# Changing an antibody Fv against a pyridoxamine 5'-phosphate oxidase family protein

The target is a pyridoxamine 5'-phosphate oxidase family protein from Aeriscardovia sp., possibly a single domain of it. The site spans two helices and the neighboring strands and loops. All structures and binding outcomes here are computed predictions, not experimental measurements.

Target sequence: MKLTEEMKDFVNHNLCYVATESDEGKLDLGPKMSMQVLDDSHLMYYERTAGQTYRNLEANGKICIASANLQEKKGFRFYGKVVLHRDGKIFEDACKYAETHSLKKPTVVPVIEVTEIQYLDPARAGKNYEG

Starting Fv: VH: QVQLQETGGGLVQPGGSMKISCVTSGFPLGFPIISWVRQSPGKGLEWVAEIRVIFDETTTYYAPSVKGRFTVSRDDSQNMVYLQMNNLRAEDTGIYYCAQAPFFRGDFLYWGQGTTVTVSS VL: DIVLTQTPLTLPVSPGQRATISCRASQSIPETALHGINWYQQKPGQPPKLLVHAGKFLYSGVPARFSGSGSGTDFTLTIHPVEPEDFATYYCQQSDELPLTFGGGTKLEIK

A model of the two together, with the target as the first chain:
């Protein structure tokens, strides 16, 4: 599913929270400050802590990404399919970014192929983006 | 909408000091990464200093050209960012912008209108 | 420090033509969305305005005639077709490492 320019701007300029679920149904929710647009249909972030979010993604790949901006009265929710990168160019570029910015290197780079997008704005809350 | 406005520029002698300010408005106050970027005919656009908050810690960064002479600070209760400029030189002359970047620094999405600092005898 | 060299310094074009502005970095810039080359437009008496972020993503509300591309050390901003309101100065900027640095600017002028 292709992202609009508005959605790409929004993701790159607002804090995103990532929700995941264990196989036992326990929810995990946290901010991922490195969440970014990789291309027209993919999001990615740099998983540095390798905590519960990572363990949940590794186990079942279920993900929901949400972001909202109160001043703009806008928000989006993204669902997708996750591929975990531990090597290759995407991972190497993330490691270089960490090195040049004196940040902890990522353990893994989750890449999300977006499959469903919902609005979180007051006027359109819960509605799907149709494409 | 995020808005930025600089104040406090003017004429100052070489070796002198000046403090300029940036009034911020927008949400959320705990997240803004604010940089000072200056512009002069001889040097174009030059990033000068940055202040950000990470996990309740305030971190500052400076360009080599101003390190040791300039101090950036913020007062979140008043939505203000400050640039204290000491030991000013003629090469510090320019238009000073405050600009806001997202959580990962990079692109300056919001800019003020600028305030002019002139360092001259 | 990463030095950005913009060419040409001045680019005369007529409305309707294609303008291509080059930005060359002194070292390779990673191809991730969070860093890379950003592009700004500046008109006299105004602050810079963001056009392209992360090398290739057009900021919302910027006309589709603007595009950014490139990799490694070589990056371009393309304007096609050039409109009368596009005559301004354009700057590239890198966000890969501190200190953040800008190119020297390219003035797009009416031919």
């Amino acid at each position: 599913m292709k992202l609009t320019e508005e959605m790409k701007d929004f993701v790159n300029h607002n804090l995103c929270y990532v929700a995941t679920e264990s196989d036992e149904g326990k929810l995990d929710l946290g901010p991922k400050m490195s969440m970014q647009v990789l291309d027209d249909s993919h999001l990615m972030y740099y998983e540095r802590t390798a905590g519960q979010t990572y363990r949940n993604l590794e186990a079942n790949g279920k993900i929901c990404i949400a972001s909202a901006n109160l001043q703009e009265k806008k928000g989006f929710r993204f669902y997708g399919k996750v591929v975990l990168h531990r090597d290759g160019k995407i991972f190497e570029d993330a490691c270089k970014y960490a090195e040049t910015h004196s940040l902890k290197k990522p353990t893994v780079v989750p890449v999300i192929e977006v499959t469903e997008i919902q609005y979180l704005d007051p006027a359109r809350a819960g509605k799907n983006y149709e494409g | 909408q995020v808005q930025l406005q600089e104040t406090g520029g003017g004429l100052v002698q070489p070796g002198g000091s000046m403090k300029i300010s940036c009034v911020t408005s927008g949400f959320p106050l705990g997240f803004p990464i604010i940089s000072w970027v200056r512009q002069s005919p001889g040097k174009g656009l030059e990033w000068v200093a940055e202040i950000r908050v990470i996990f309740d810690e305030t971190t500052t960064y400076y360009a080599p050209s101003v390190k040791g002479r300039f101090t950036v600070s913020r007062d979140d209760s008043q939505n203000m960012v400050y640039l204290q400029m000491n030991n000013l030189r003629a090469e510090d002359t320019g238009i000073y912008y405050c600009a806001q970047a997202p959580f990962f620094r990079g692109d300056f999405l919001y800019w003020g209108q600028g305030t002019t600092v002139t360092v001259s005898s | 420090d990463i030095v950005l060299t913009q060419t040409p310094l001045t680019l005369p074009v007529s409305p309707g033509q294609r303008a291509t502005i080059s930005c060359r970095a002194s070292q390779s810039i990673p191809e991730t969305a969070l860093h890379g080359i950003n592009w700004y437009q500046q008109k006299p008496g105004q602050p810079p305005k963001l056009l392209v972020h992360a090398g290739k993503f057009l900021y919302s509300g910027v006309p589709a005639r603007f595009s950014g591309s490139g990799s490694g050390t070589d990056f371009t901003l393309t304007i096609h077709p050039v409109e009368p309101e596009d005559f301004a100065t354009y700057y590239c900027q890198q966000s890969d490492e501190l200190p953040l640095t800008f190119g020297g600017g390219t003035k797009l002028e009416i031919k």

Binder residues carry VH or VL and are numbered sequentially along each chain; residues without a prefix are the target's. Each candidate is compared with the parent sequence, the best design so far.

## VL S95K

Is VL S95K likely to hurt the interaction? No, it is predicted to help. VL Ser95 only grazes His101, and the lysine makes no steady contact, so the position's own contacts do not explain the gain. Elsewhere, VH Phe103 and VH Asp107 begin packing against His13. The change is carried forward.

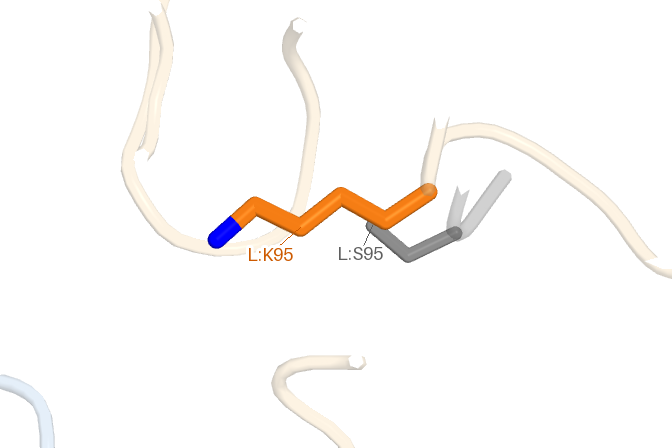
VL S95K, with the old side chain gray and the new one orange; target residues, blue in these close-ups, are too distant to appear here. Throughout, dashed lines are the polar contacts of just the one model drawn; the text goes by what most predictions agree on, which may be fewer bonds.

## VH L109K

Would VH L109K disrupt binding? No, modelled binding looks undisturbed. Both side chains rest against His13, so lysine's hydrocarbon stem may stand in for leucine. The parent sequence stays.

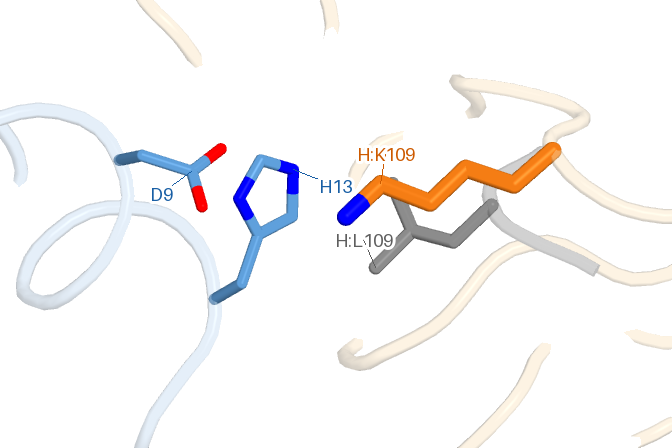
VH L109K with Asp9 and His13.

## VH P102F

How does predicted affinity respond to VH P102F? It holds steady. The ring keeps proline's His13 contact and adds Asn14, but neighboring VH Phe103 loses both, suggesting a mere trade. The change is dropped.

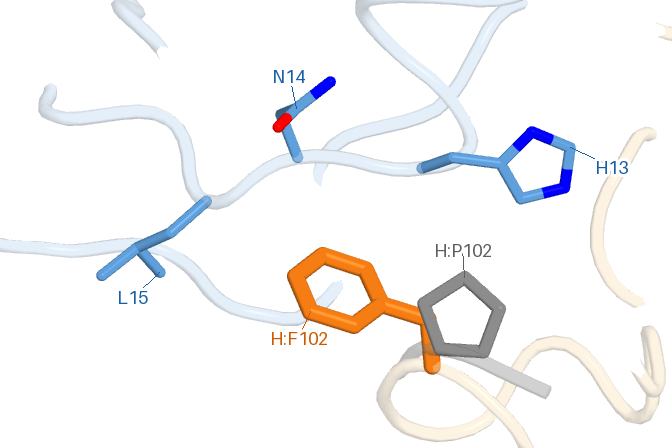
VH P102F with His13, Asn14 and Leu15.

## VH R105K + VL Y59R

Is VH R105K + VL Y59R likely to hurt the interaction? No, it should help greatly, according to the prediction. In CDR-H3, VH Arg105 hydrogen-bonds to the backbone of Asn12, Met33 and Met35, whereas the lysine bonds to His101. In CDR-L2, VL Arg59 keeps tyrosine's packing against Asp9 and adds a salt bridge. That charge pairing is a plausible cause, though neither change is tested alone. Both enter the parent sequence.

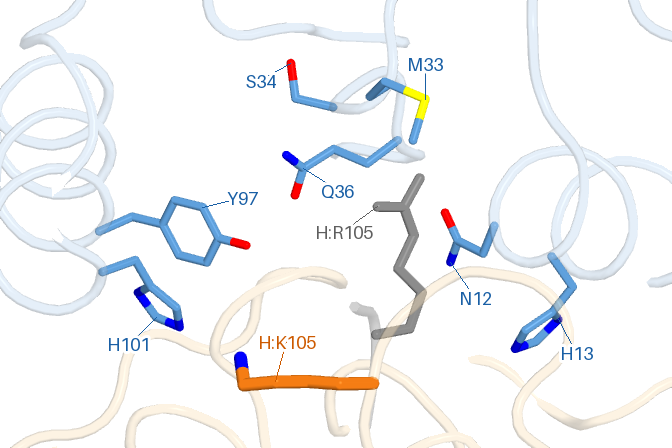
VH R105K with Asn12, Met33 and His101.

## VH D107E + VL F57L

Would VH D107E + VL F57L disrupt binding? Yes, predicted binding weakens. VH Glu107 preserves aspartate's hydrogen bond and packing with His13. VL Phe57 covers Lys8, Val37 and Asp39, but leucine reaches only Lys8, and nearby CDR-L2 contacts with Glu5 and Asp9 disappear. A loosened loop may be responsible. Neither change is kept.

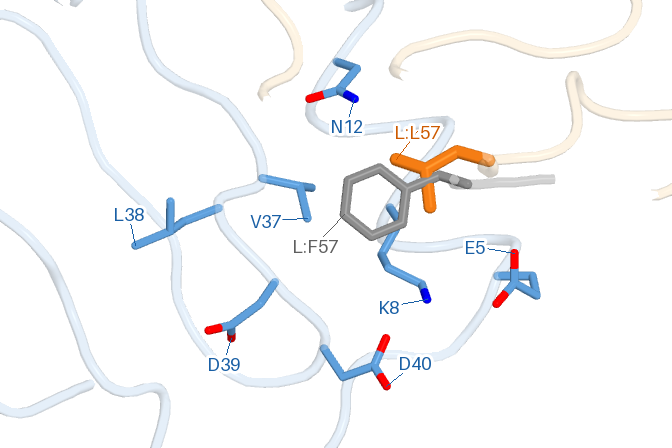
VL F57L with Lys8, Val37 and Asp39.

## VH L109G + VL T32N

What happens to predicted affinity with VH L109G + VL T32N? It falls sharply. VL Asn32 touches Met44 just as threonine does, but VH Gly109 has no side chain to lay against His13. Losing that cover, perhaps with added loop flexibility, is the likelier cause. The parent sequence stands.

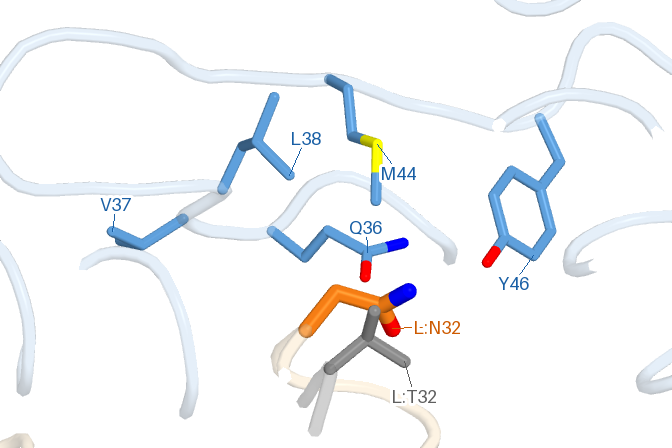
VL T32N with Leu38 and Met44.

## VL E97Q

Is VL E97Q likely to hurt the interaction? No, the modelled interaction stays about the same. The glutamate has no steady contact in this parent sequence, while neutral glutamine rests on Thr100. That contact apparently adds little, and the change is set aside.

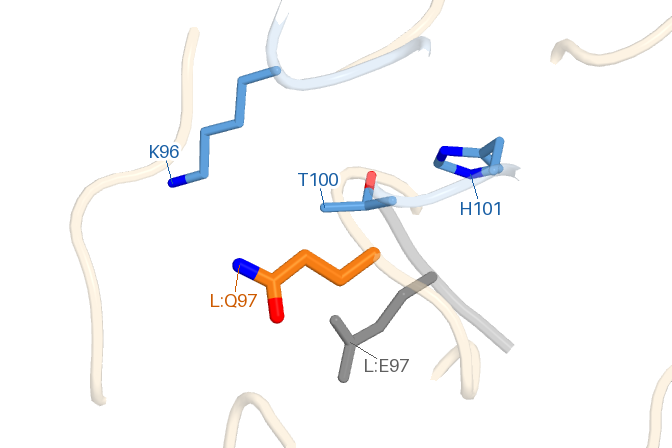
VL E97Q with Lys96, Thr100 and His101.

## VH F103L + VH L109K

Would VH F103L + VH L109K disrupt binding? Yes, computed binding suffers. VH Phe103 spans His13, Asn14, Leu15 and Met33; leucine keeps only Asn14 and Leu15. VH Lys109 still touches His13, but the VL Arg59 salt bridge to Asp9 is lost. Since VH L109K alone is neutral on an earlier parent sequence, suspicion falls on the missing ring. Both changes are dropped.

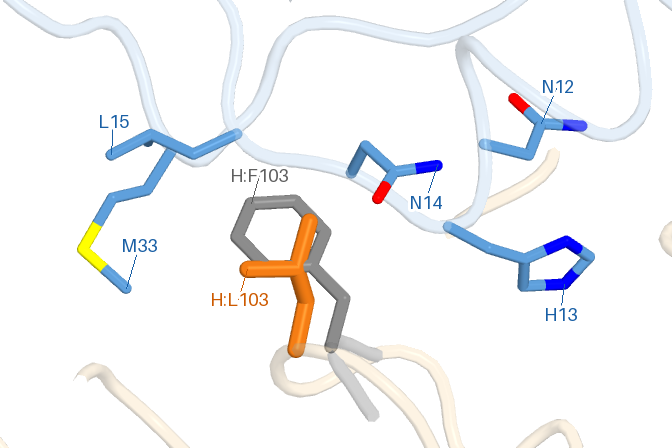
VH F103L with His13, Asn14, Leu15 and Met33.

## VL H35S + VL D96Q

How does predicted affinity respond to VL H35S + VL D96Q? It rises. VL His35 packs against Asp93 and Tyr97 and bonds to the Asp93 backbone, while serine merely brushes Tyr97. VL Gln96 trades aspartate's salt bridge with Lys96 for a backbone hydrogen bond to Thr100, and VL Lys95 gains one to His101. CDR-L3 may sit better against this helix, though the lost contacts make the gain hard to explain. Both changes are carried forward.

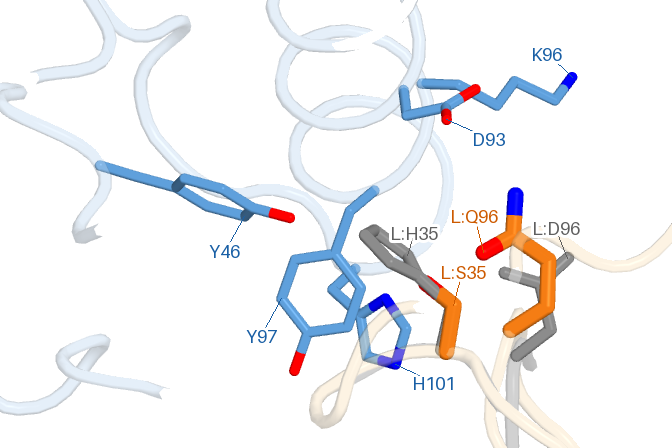
VL H35S + VL D96Q with Asp93, Lys96, Tyr97 and His101.

## VH P102L + VH L109D

Is VH P102L + VH L109D likely to hurt the interaction? Yes, the prediction says it does. VH Leu102 retains proline's contact with His13, but VH Asp109 loses touch with it. As with glycine, a short residue at VH 109 seems to leave the histidine less covered. The parent sequence is unchanged.

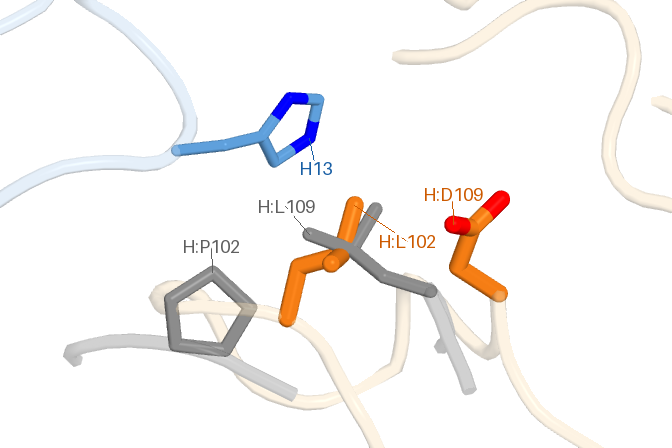
VH P102L + VH L109D with His13.

## VH Y110N + VL T32Y

Would VH Y110N + VL T32Y disrupt binding? No, predicted binding is much the same. VH 110 gives up only a glancing contact with Glu72. VL Tyr32 keeps threonine's Met44 contact, reaches Leu38 and Asp93, and hydrogen-bonds to Asp93. The richer contacts bring no net gain, and neither change is kept.

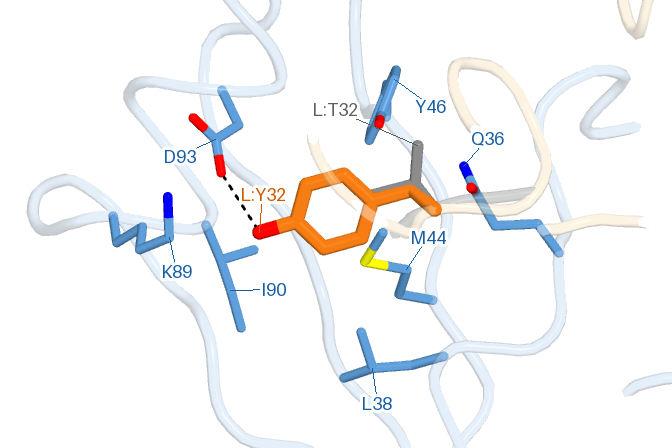
VL T32Y with Leu38, Met44 and Asp93.

## VH F103W + VL S60V

What does VH F103W + VL S60V do to predicted affinity? It leaves it level. Tryptophan keeps phenylalanine's contacts with Asn14 and Leu15 and adds Met33, so a larger ring appears to fit. VL Val60 still packs against Asp9 but loses the backbone hydrogen bond seen with serine. The parent sequence stays.

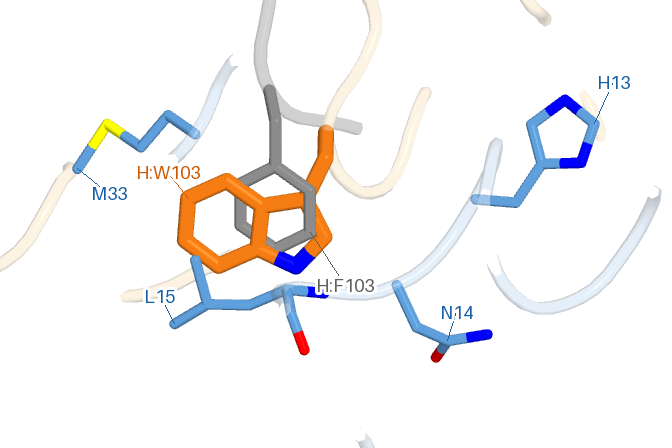
VH F103W with Asn14, Leu15 and Met33.

## VH I54W + VH P102V

Is VH I54W + VH P102V likely to hurt the interaction? No, it probably stays the same in the model. Each hydrophobic replacement keeps its predecessor's partner, Met33 for VH 54 and His13 for VH 102, although VH Phe55 slips off Met33. Neither change is adopted.

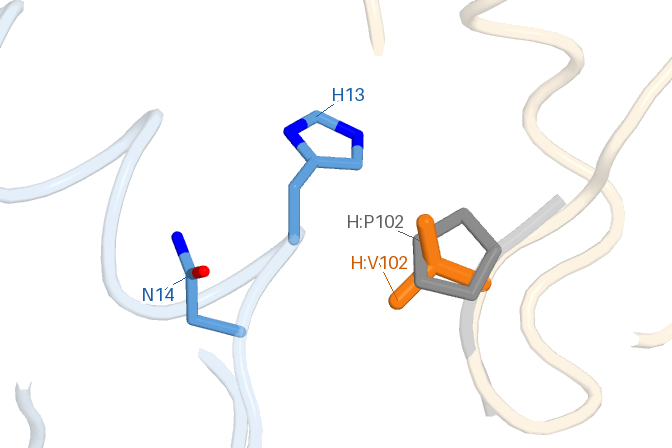
VH P102V with His13 and Asn14.

## VH F55W

Would VH F55W disrupt binding? No, computed binding looks undisturbed. Tryptophan loses phenylalanine's contact with Met33, suggesting that this CDR-H2 contact contributes little. The parent sequence is retained.

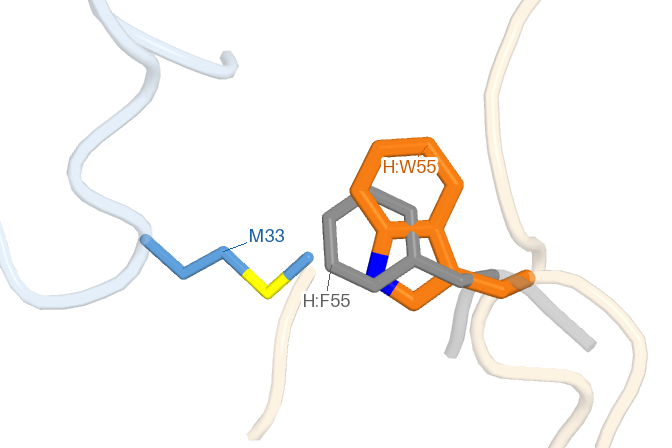
VH F55W with Met33.

## VL A33G + VL F57I

How does predicted affinity respond to VL A33G + VL F57I? It rises. VL Ala33 packs against Gln36 and bonds to it through its backbone; glycine instead forms a backbone-to-backbone hydrogen bond with Leu38. Removing the methyl may let CDR-L1 settle along that strand. VL Ile57 keeps Lys8 and Val37, the latter missed by leucine earlier, and exchanges Asp39 for Asp9. Either change could contribute, and both enter the parent sequence.

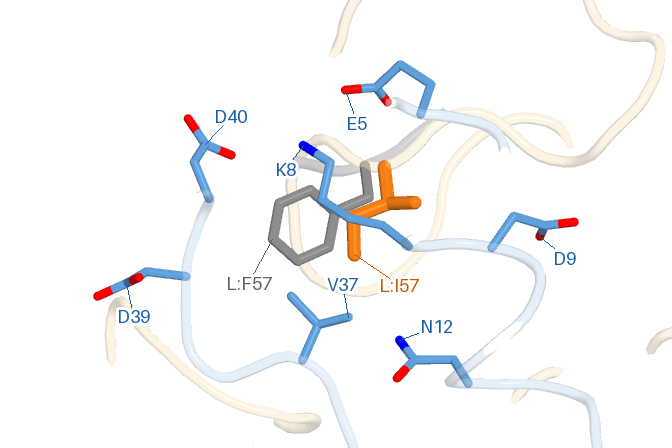
VL F57I with Lys8, Asp9, Val37 and Asp39.

## VL G33L + VL R59F

Is VL G33L + VL R59F likely to hurt the interaction? Yes, the predicted damage is severe. VL Leu33 touches Val37 but forfeits the backbone bond to Leu38. VL Phe59 rests on His13, without arginine's hydrogen bond to it or salt bridge to Asp9. Nonpolar packing seems a poor substitute for these polar links, though the two effects cannot be separated. Both changes are discarded.

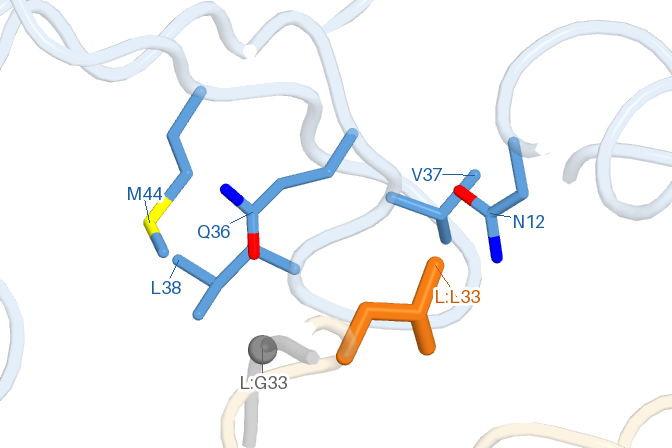
VL G33L with Gln36, Val37 and Leu38.

## VH R52S + VL L34F

Would VH R52S + VL L34F disrupt binding? Yes, modelled binding weakens. Serine cannot reproduce the long reach of VH Arg52 to the His101 backbone. VL Phe34 keeps leucine's contacts with Gln36 and Tyr97 and adds Ser34 and Tyr46, while VH Phe103 leaves His13. The lost hydrogen bond or crowding by the new ring could be responsible. The parent sequence stays.

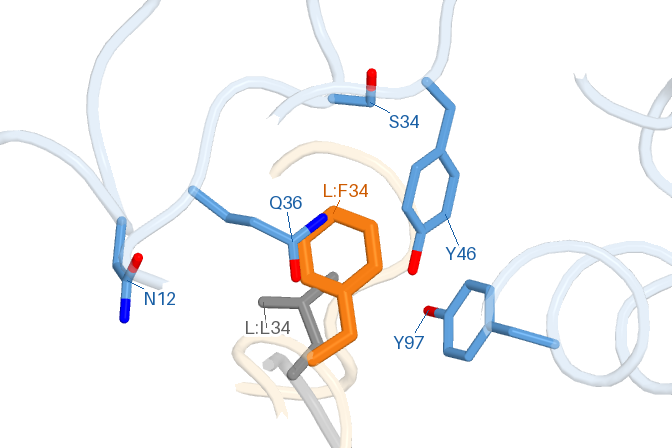
VL L34F with Ser34, Gln36, Tyr46 and Tyr97.

## The final design

The best design carries VH R105K and VL A33G + H35S + F57I + Y59R + S95K + D96Q. It is predicted to bind far better than the start, and its modelled interface is a confident one.

Final sequence: VH: QVQLQETGGGLVQPGGSMKISCVTSGFPLGFPIISWVRQSPGKGLEWVAEIRVIFDETTTYYAPSVKGRFTVSRDDSQNMVYLQMNNLRAEDTGIYYCAQAPFFKGDFLYWGQGTTVTVSS VL: DIVLTQTPLTLPVSPGQRATISCRASQSIPETGLSGINWYQQKPGQPPKLLVHAGKILRSGVPARFSGSGSGTDFTLTIHPVEPEDFATYYCQQKQELPLTFGGGTKLEIK

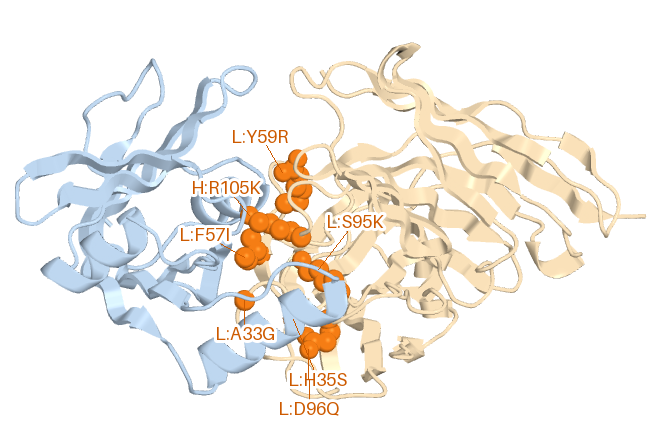
The final complex, with the target pale blue, the binder pale orange and the changed side chains as orange spheres.

## What this target wants

Most changes come in pairs, so these preferences are inferences. Around Asp9 and His13, the predictions favor a positive arginine at VL 59, an aromatic ring at VH 103 and a side chain long enough to pack at VH 109. VH Asp107 and VL His53 supply further hydrogen bonds.

Along the Gln36 to Leu38 strand, they favor glycine at VL 33, leucine at VL 34 and isoleucine at VL 57. Near Thr100 and His101, they favor the reach of VH Arg52 and the backbone bonds of VL Lys95 and VL Gln96. They also favor a small serine at VL 35 and lysine at VH 105, which finally bonds to the Asn12 and Met35 backbone.

The predictions argue against glycine or aspartate at VH 109, leucine at VH 103 or VL 57, and combining bulk at VL 33 with loss of charge at VL 59. Larger rings at VH 54, VH 55, VH 102 or VL 32 bring no predicted gain in the candidates tried.